Binding this site on the heme-degrading domain-containing protein means solving two chemical problems at once. A few exposed hydrophobic side chains offer something to grip, but they lie among acids, bases and amides that need new partners when an antibody displaces their water.

Target sequence: MDKHQVIQDEQKVVFNEFTHELGFKIAQRIIEKVKERQLKSVGVRILFDDLLVFQYLMDGKSEDNWLKRKEKTVLDSGHSSLYVFFHQEDYKDWLNDEQYAVCGGGFPIIINDEVRGVIGVSGLKHDEDHALLTETVREFI

Starting antibody Fv: VH: EVQLVESGGGLVQPGGSLRLSCAASGFILIRSYMNWVRQAPGKGLEWVSWISGRKGTTYYADSVKGRFTISRDNAKNSLSLQMNSLRDEDTAVYYCARNIYTEFSRTVSVWGQGTTVTVSS VL: DIQMTQSPSSVSASVGDRVTITCRASQGIDNKLAWYQQKPGKAPKFLIYAASILYSGVPSRFSGSGSGTDFTLTISSLQPEDFATYYCLQSYDDALTFGGGTKVEIK

Structure prediction before any mutation:
């Protein structure tokens, strides 16, 4: 995963529409993939139009603070948290600030070029969190 | 601009006390792990203590436990190191330092310029 | 505490040389290893975290590698501004530990 691929993800992983039910299905699919692939336990969090749609921590996932940090990183930047990781010079001091998570796993819900919400994944290596998230969303758009 | 400025260094007798301060600007200090790191003349770096963000959990190197106390003053956005029962081996430049903190890494990142403590008879 | 053994203690090198510095932990520390550069009379400067990730603004001639117990900092083509002392730091434990330092000197 490199800087170019992350930019392409943000351009291509966009929605015509988003519903709470779609968010729930996406989160369930993420969890299914983790189980099928025997990966480490993850947490999944989805915010849409300022409402918490879904948050679930798989057995063995004990810390959800990273999901909220990834969410804030996406909301305040307008970009995925992996994008922010690759563009740290544009987000001075965010790496040093405990409000933010300068690492992959947060991704914007983009409709008509507007960030309407966030899908977050926490528990794997940060680039793998991003990859699992975007791979899964691509199945639904 | 993020800056860390240490003060309060000086000459002190063995067994004496000294309080170091670190003024932080360009960020809210309670949102970061903060460290004290020291360097004796001609020697390498030695970590002294850290304090966590909002929880305020503290940790100390064995060489200073029971003698040094790290704290912060949120109103002044400043970090402190109270040093008691000082010894000759505590002579060093003392650096205030901030951590990075991401899901996979927590380590020292931003450093002040240091303040010198000399413990001598 | 986890001891960090850094070697060599010094190296003499010329501009353009490839310089390799090693750091060994007394136990496994995963990738919880950072590298710092320090010039005389100056505060240390952050170079690398998580063993291999360059901090923003650090030149690409610097690279880090390793996991577990054995770690390496490499300067692929030494520049005049790279003559300095380099330190590793483990942050696996709550008690942080620096290596003893490696001085890179002009030959």
């Amino acid at each position: 995963m490199d800087k170019h691929q992350v930019i392409q993800d943000e351009q291509k992983v966009v929605f015509n529409e988003f519903t709470h039910e779609l968010g729930f299905k996406i989160a369930q699919r993420i969890i299914e993939k983790v189980k099928e692939r025997q990966l480490k336990s993850v947490g999944v969090r989805i915010l849409f139009d300022d409402l918490l749609v879904f948050q679930y921590l798989m057995d063995g996932k004990s810390e959800d603070n990273w999901l909220k940090r990834k969410e804030k990183t996406v909301l305040d930047s307008g970009h995925s948290s992996l994008y922010v990781f690759f563009h740290q010079e544009d987000y001075k001091d965010w790496l040093n600030d405990e409000q933010y998570a300068v690492c992959g796993g947060g991704f914007p819900i983009i409709i008509n070029d507007e960030v309407r919400g966030v899908i977050g994944v926490s528990g794997l290596k940060h680039d793998e969190d991003h990859a699992l998230l975007t791979e899964t969303v691509r199945e639904f758009i | 601009e993020v800056q860390l400025v240490e003060s309060g260094g000086g000459l002190v007798q063995p067994g004496g006390s000294l309080r170091l301060s670190c003024a932080a600007s360009g960020f809210i200090l309670i949102r970061s792990y903060m460290n004290w790191v020291r360097q004796a003349p001609g020697k390498g770096l030695e970590w002294v203590s850290w304090i966590s963000g909002r929880k305020g959990t503290t940790y100390y190197a064995d060489s200073v436990k029971g003698r040094f106390t790290i704290s912060r003053d949120n109103a002044k956005n400043s970090l402190s190191l109270q040093m008691n029962s000082l010894r000759d081996e505590d002579t060093a430049v003392y650096y205030c330092a901030r951590n990075i903190y991401t899901e996979f890494s927590r380590t020292v990142s931003v450093w002040g310029q240091g303040t010198t403590v000399t413990v001598s008879s | 505490d986890i001891q960090m053994t850094q070697s060599p203690s010094s190296v003499s090198a010329s501009v353009g040389d490839r310089v390799t510095i090693t750091c060994r932990a007394s136990q496994g520390i995963d990738n919880k290893l950072a590298w710092y550069q320090q010039k005389p009379g100056k505060a240390p400067k952050f170079l690398i975290y998580a063993a291999s990730i360059l901090y923003s603004g650090v030149p690409s001639r610097f690279s880090g590698s390793g996991s577990g117990t054995d770690f390496t900092l490499t300067i692929s083509s030494l520049q005049p501004e790279d003559f300095a002392t380099y330190y590793c730091l483990q942050s696996y434990d709550d008690a942080l530990t620096f290596g003893g330092g490696t001085k890179v000197e002009i030959k």

Residues are numbered sequentially along each chain. All structures and outcomes here are computed rather than measured, and real binding may differ.

In the starting design, heavy-chain CDR-H3 reaches across target Trp66, Phe85 and Leu95, while CDR-H1 follows the target's polar stretch from Asn96 to Gln99. The light chain adds contacts from in and around CDR-L2. Each mutant is built from, and compared with, the best version so far, called the working design.

Light-chain L96Y is a predicted gain for binding. Neither leucine nor tyrosine at this CDR-L3 position makes lasting contact with the target. Elsewhere, heavy-chain Tyr101 stops packing against target Arg69, and heavy-chain Thr102 loses its packing with target Leu95 and its hydrogen bond to the target Val102 backbone. These losses do not explain the improvement, which may come from packing within the antibody. The substitution joins the working design.

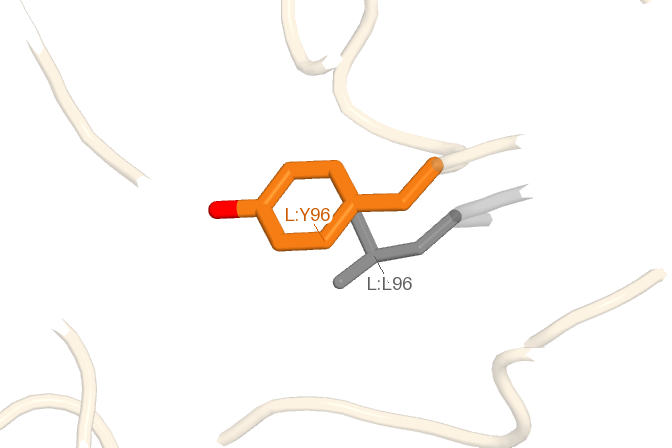
Light-chain L96Y is shown with the old side chain gray and the new one orange; target residues, blue in these close-ups, are too distant to appear here. Dashes in these pictures mark polar contacts in a single prediction; the text goes by what most predictions agree on, which may be fewer bonds.

Our model estimates that heavy-chain S32H sharply diminishes binding. In CDR-H1, serine hydrogen-bonds to the backbone of target Asn96. With histidine, the antibody cannot be placed reliably on the target. A bulky ring probably cannot reproduce a bond made at the short reach of a hydroxyl. Serine stays.

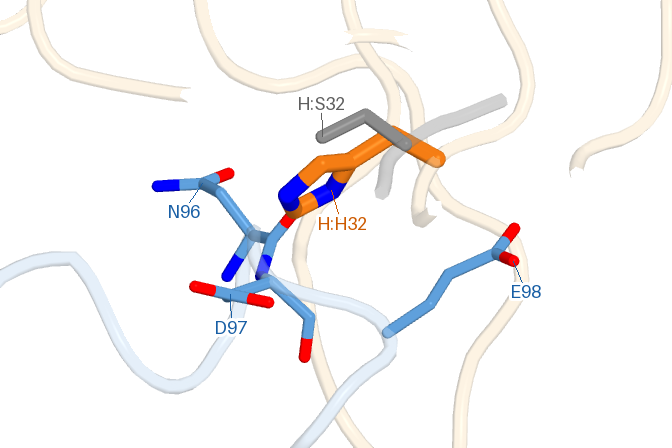
Heavy-chain S32H is overlaid on the earlier pose beside target Asn96, Asp97 and Glu98.

Swapping in heavy-chain E103G is expected to leave the antibody a much weaker binder. This CDR-H3 glutamate lies against target Trp66, forms a salt bridge with target Lys70 and hydrogen-bonds to target Ser122, although it also sits near the like charge of target Asp129. The glycine mutant yields no dependable complex. Losing those interactions and loosening the backbone likely outweighs any relief from repulsion, so glutamate is kept.

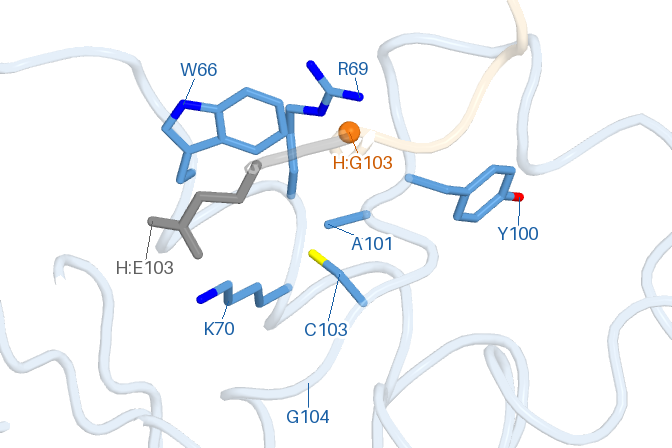
Heavy-chain E103G is overlaid on the earlier pose among target Trp66, Arg69, Lys70, Tyr100, Ala101, Cys103 and Gly104.

Heavy-chain F104P is a large loss for predicted binding. The CDR-H3 phenylalanine covers a patch formed by target Phe85, Cys103 and His126, whereas the proline mutant's placement is uncertain. Proline offers far less surface and restricts the backbone, and either could be responsible. The working design retains phenylalanine.

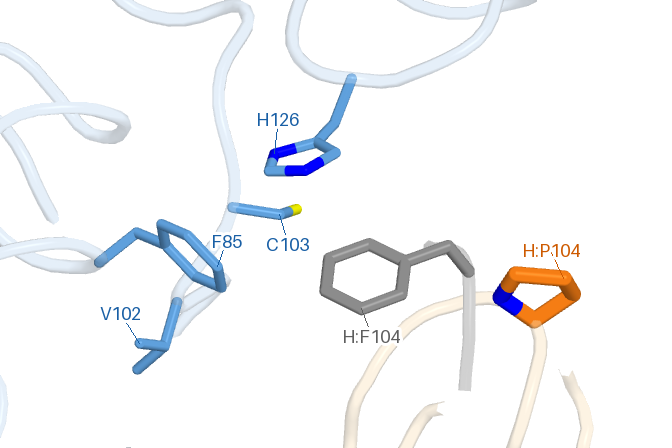
Heavy-chain F104P is overlaid on the earlier pose near target Phe85, Val102, Cys103 and His126.

By our model's estimate, heavy-chain T102F greatly reduces binding. In the working design, this CDR-H3 threonine only grazes target Trp66, Leu95 and Val102, and with phenylalanine no convincing bound arrangement emerges. Sparse contact need not mean spare room: the ring may crowd the loop against the target. Threonine remains.

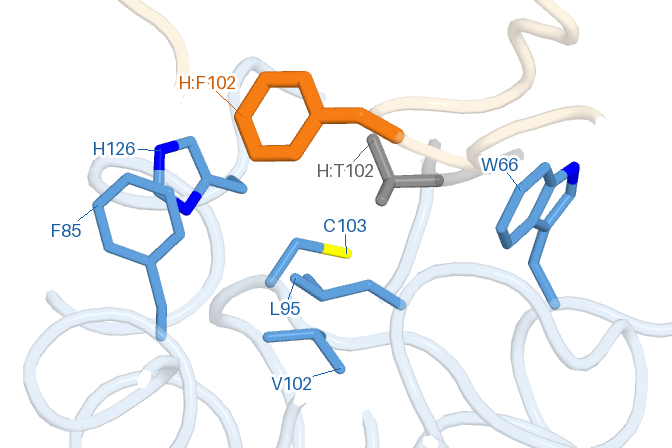
Heavy-chain T102F is shown with target Trp66, Phe85, Leu95, Val102, Cys103 and His126.

Introducing light-chain Y49N is predicted to make the antibody a far weaker binder. Though a framework residue, the tyrosine hydrogen-bonds to target Gln88 and rests against target Leu95. The mutant's contacts are too uncertain to describe. Asparagine can form hydrogen bonds too, but it probably lacks the reach and hydrophobic face to do both jobs. Tyrosine is retained.

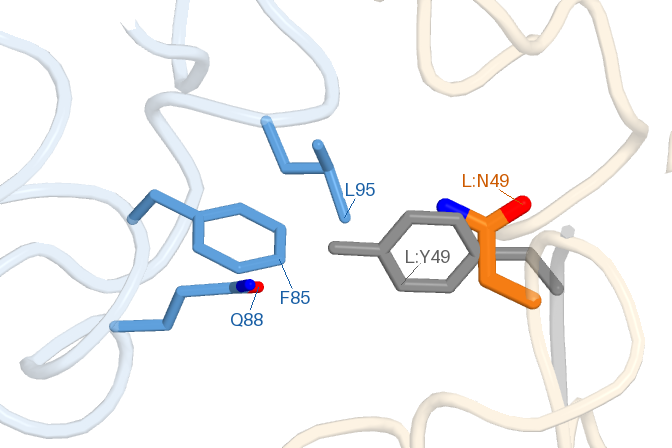
Light-chain Y49N is overlaid on the earlier pose beside target Phe85, Gln88 and Leu95.

Heavy-chain S32A is a major loss for computed binding. Alanine removes the hydroxyl that bonds to the target Asn96 backbone, and the model again finds no trustworthy complex. Because both a larger and a smaller replacement fare badly, bulk alone is an unlikely explanation, and the serine hydrogen bond itself appears to matter. The working design is unchanged.

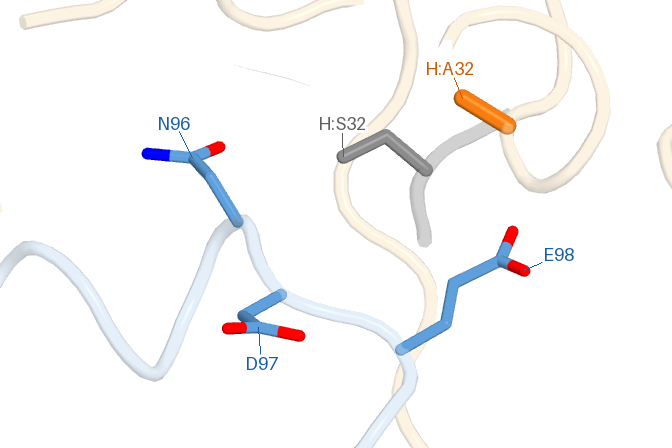
Heavy-chain S32A is shown with target Asn96, Asp97 and Glu98.

Our model estimates that heavy-chain R31N and Y101H together boost binding. In CDR-H1, asparagine keeps arginine's backbone-to-backbone bond with target Glu98 and its packing against target Gln99, but gives up the hydrogen bond to that glutamine and the contact with target Asp97. In CDR-H3, histidine preserves tyrosine's contact with target Trp66 and the bond from its own backbone to target Arg69. Its packing shifts from target Glu98 to Arg69, and it adds another hydrogen bond to that arginine and a backbone-to-backbone bond with target Leu95.

Meanwhile, hydrogen bonds disappear between the heavy-chain Tyr33 backbone and target Glu98, and between light-chain Tyr55 and target Asn96. The compact, polar histidine ring may suit these charged surroundings, but neither substitution is tested alone, so neither can take the credit. Both are carried forward.

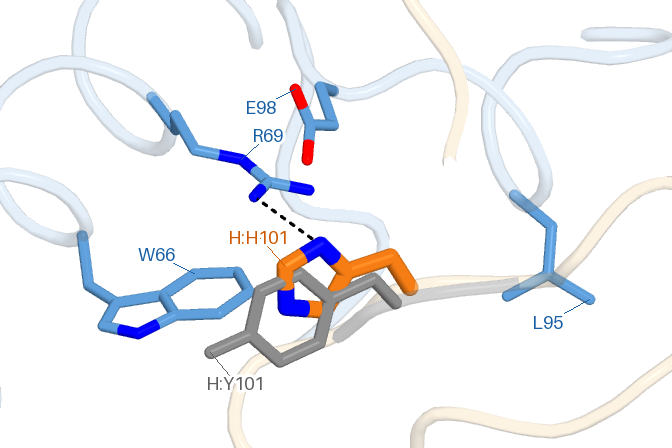
Heavy-chain Y101H is shown with target Trp66, Arg69, Leu95 and Glu98.

Swapping in heavy-chain I100W is expected to give a much weaker binder. This CDR-H3 isoleucine sits against target Leu95, which light-chain Tyr49 and Tyr55 also touch. With tryptophan, the binding geometry is unresolved, plausibly because the indole is too large for that shared space. Isoleucine stays.

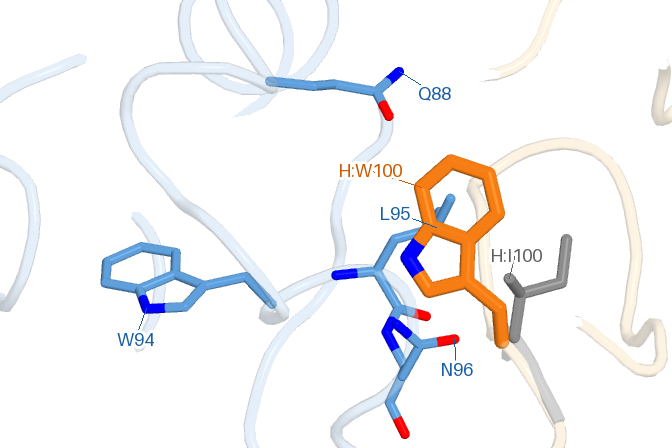
Heavy-chain I100W is overlaid on the earlier pose near target Gln88, Trp94, Leu95 and Asn96.

Light-chain Y55R is a steep loss for modelled binding. At this CDR-L2 position, both residues contact target Leu95, so the contacts alone do not account for the result. A flexible, charged side chain may cover a leucine less well than a flat aromatic ring does. The working design keeps tyrosine.

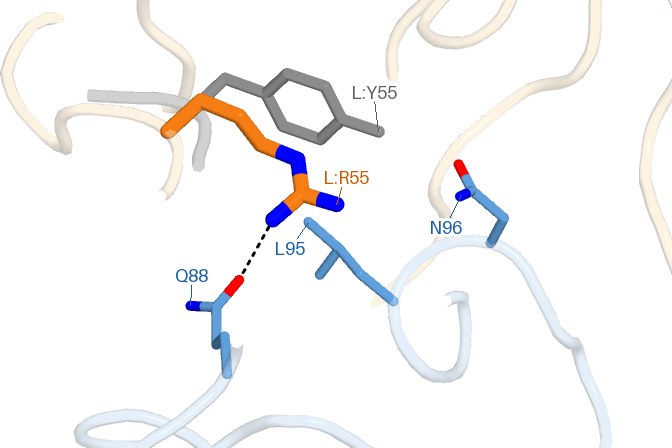
Light-chain Y55R is shown with target Gln88, Leu95 and Asn96.

Our model estimates that heavy-chain N99S strengthens binding. Asparagine and serine each only brush target Asn96, but in the mutant, light-chain Tyr55 regains its hydrogen bond to that residue. The benefit may therefore be indirect, with a smaller CDR-H3 side chain letting its neighbours settle. Serine enters the working design.

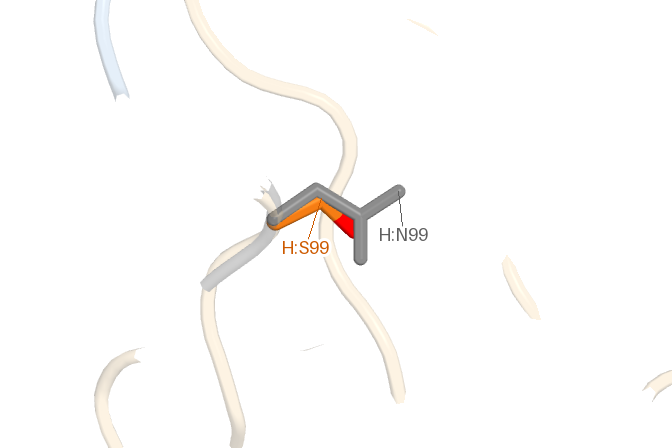
Heavy-chain N99S is shown with no target residue near enough to be drawn.

Putting in heavy-chain S109D is predicted to leave a far weaker binder. Both side chains hydrogen-bond from CDR-H3 to target Asn96, but other contacts rearrange. Heavy-chain Asn31 moves its packing from target Gln99 to Asp97, while the heavy-chain Arg54 backbone and heavy-chain Arg98 gain hydrogen bonds to target Glu98 and Asn96, respectively. Target Glu98 also loses its packing with heavy-chain Tyr33 and a hydrogen bond that it makes with heavy-chain His101 in the working design. This mixed exchange gives no clear explanation, though partly burying a new charge could be costly. Serine is kept.

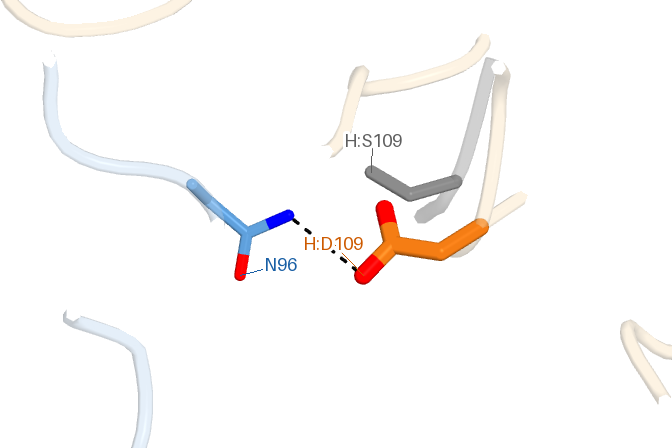
Heavy-chain S109D is shown with target Asn96.

Heavy-chain I100M is roughly binding-neutral in the prediction. Methionine meets target Leu95 as isoleucine does, although heavy-chain Thr102 loses its own packing against that leucine. A flexible, unbranched side chain can presumably adapt to the available space. With no clear gain, the working design retains isoleucine.

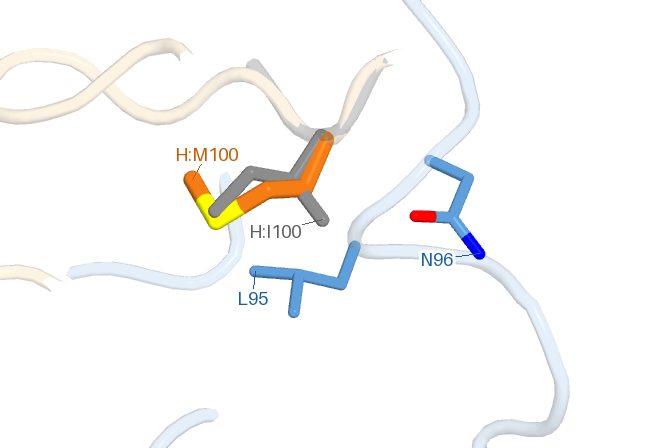
Heavy-chain I100M is shown with target Leu95 and Asn96.

By our model's estimate, heavy-chain I100L strongly diminishes binding. Leucine keeps the contact with target Leu95, and its backbone adds a hydrogen bond to target Asn96. Heavy-chain Thr102 again loses its packing against target Leu95, but that also happens with methionine, so it cannot alone explain the drop. Shape is a likelier cause, since leucine branches farther from the backbone than isoleucine and is less adaptable than methionine. Isoleucine remains.

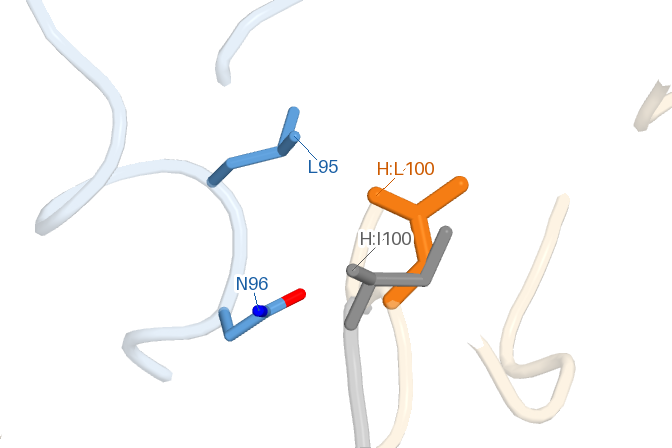
Heavy-chain I100L is shown with target Leu95 and Asn96.

The best design overall combines light-chain L96Y with heavy-chain R31N, N99S and Y101H. It is predicted to bind far better than the start, and its interface is modelled with confidence.

Final sequence: VH: EVQLVESGGGLVQPGGSLRLSCAASGFILINSYMNWVRQAPGKGLEWVSWISGRKGTTYYADSVKGRFTISRDNAKNSLSLQMNSLRDEDTAVYYCARSIHTEFSRTVSVWGQGTTVTVSS VL: DIQMTQSPSSVSASVGDRVTITCRASQGIDNKLAWYQQKPGKAPKFLIYAASILYSGVPSRFSGSGSGTDFTLTISSLQPEDFATYYCLQSYDDAYTFGGGTKVEIK

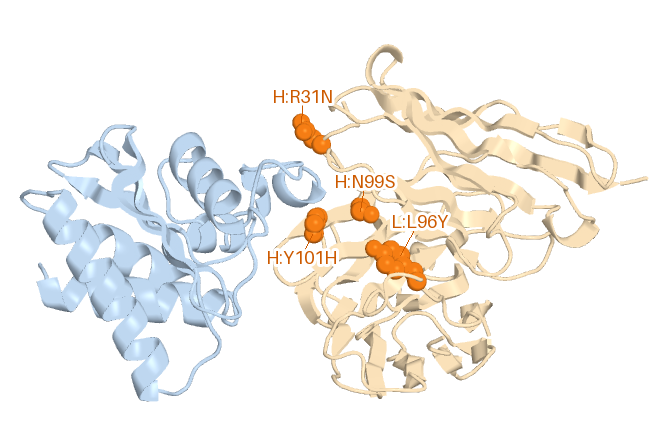
The whole final complex is shown with the target pale blue, the antibody pale orange and the side chains that differ from the start as orange spheres.

For this target, the predictions favor a closely fitted hydrophobic cover with polar partners around it. Target Leu95 is best served by isoleucine or methionine at heavy-chain position 100, a compact heavy-chain Thr102, and the rings of light-chain Tyr49 and Tyr55, while heavy-chain Phe104 covers the patch around target Phe85. The favored polar partners are acidic heavy-chain Glu103 for target Lys70 and Ser122, and the small hydroxyls of heavy-chain Ser32 and Ser109 for target Asn96. Heavy-chain Arg98, though never varied, keeps a salt bridge with target Asp93. The predictions also prefer heavy-chain Asn31 and His101 as a pair, along with heavy-chain Ser99 and light-chain Tyr96, which make little or no direct contact. They argue against bulky rings at heavy-chain positions 32, 100 and 102, leucine at heavy-chain 100, new charges at light-chain 55 or heavy-chain 109, and trimming away the hydroxyl, acid or ring that makes a key contact.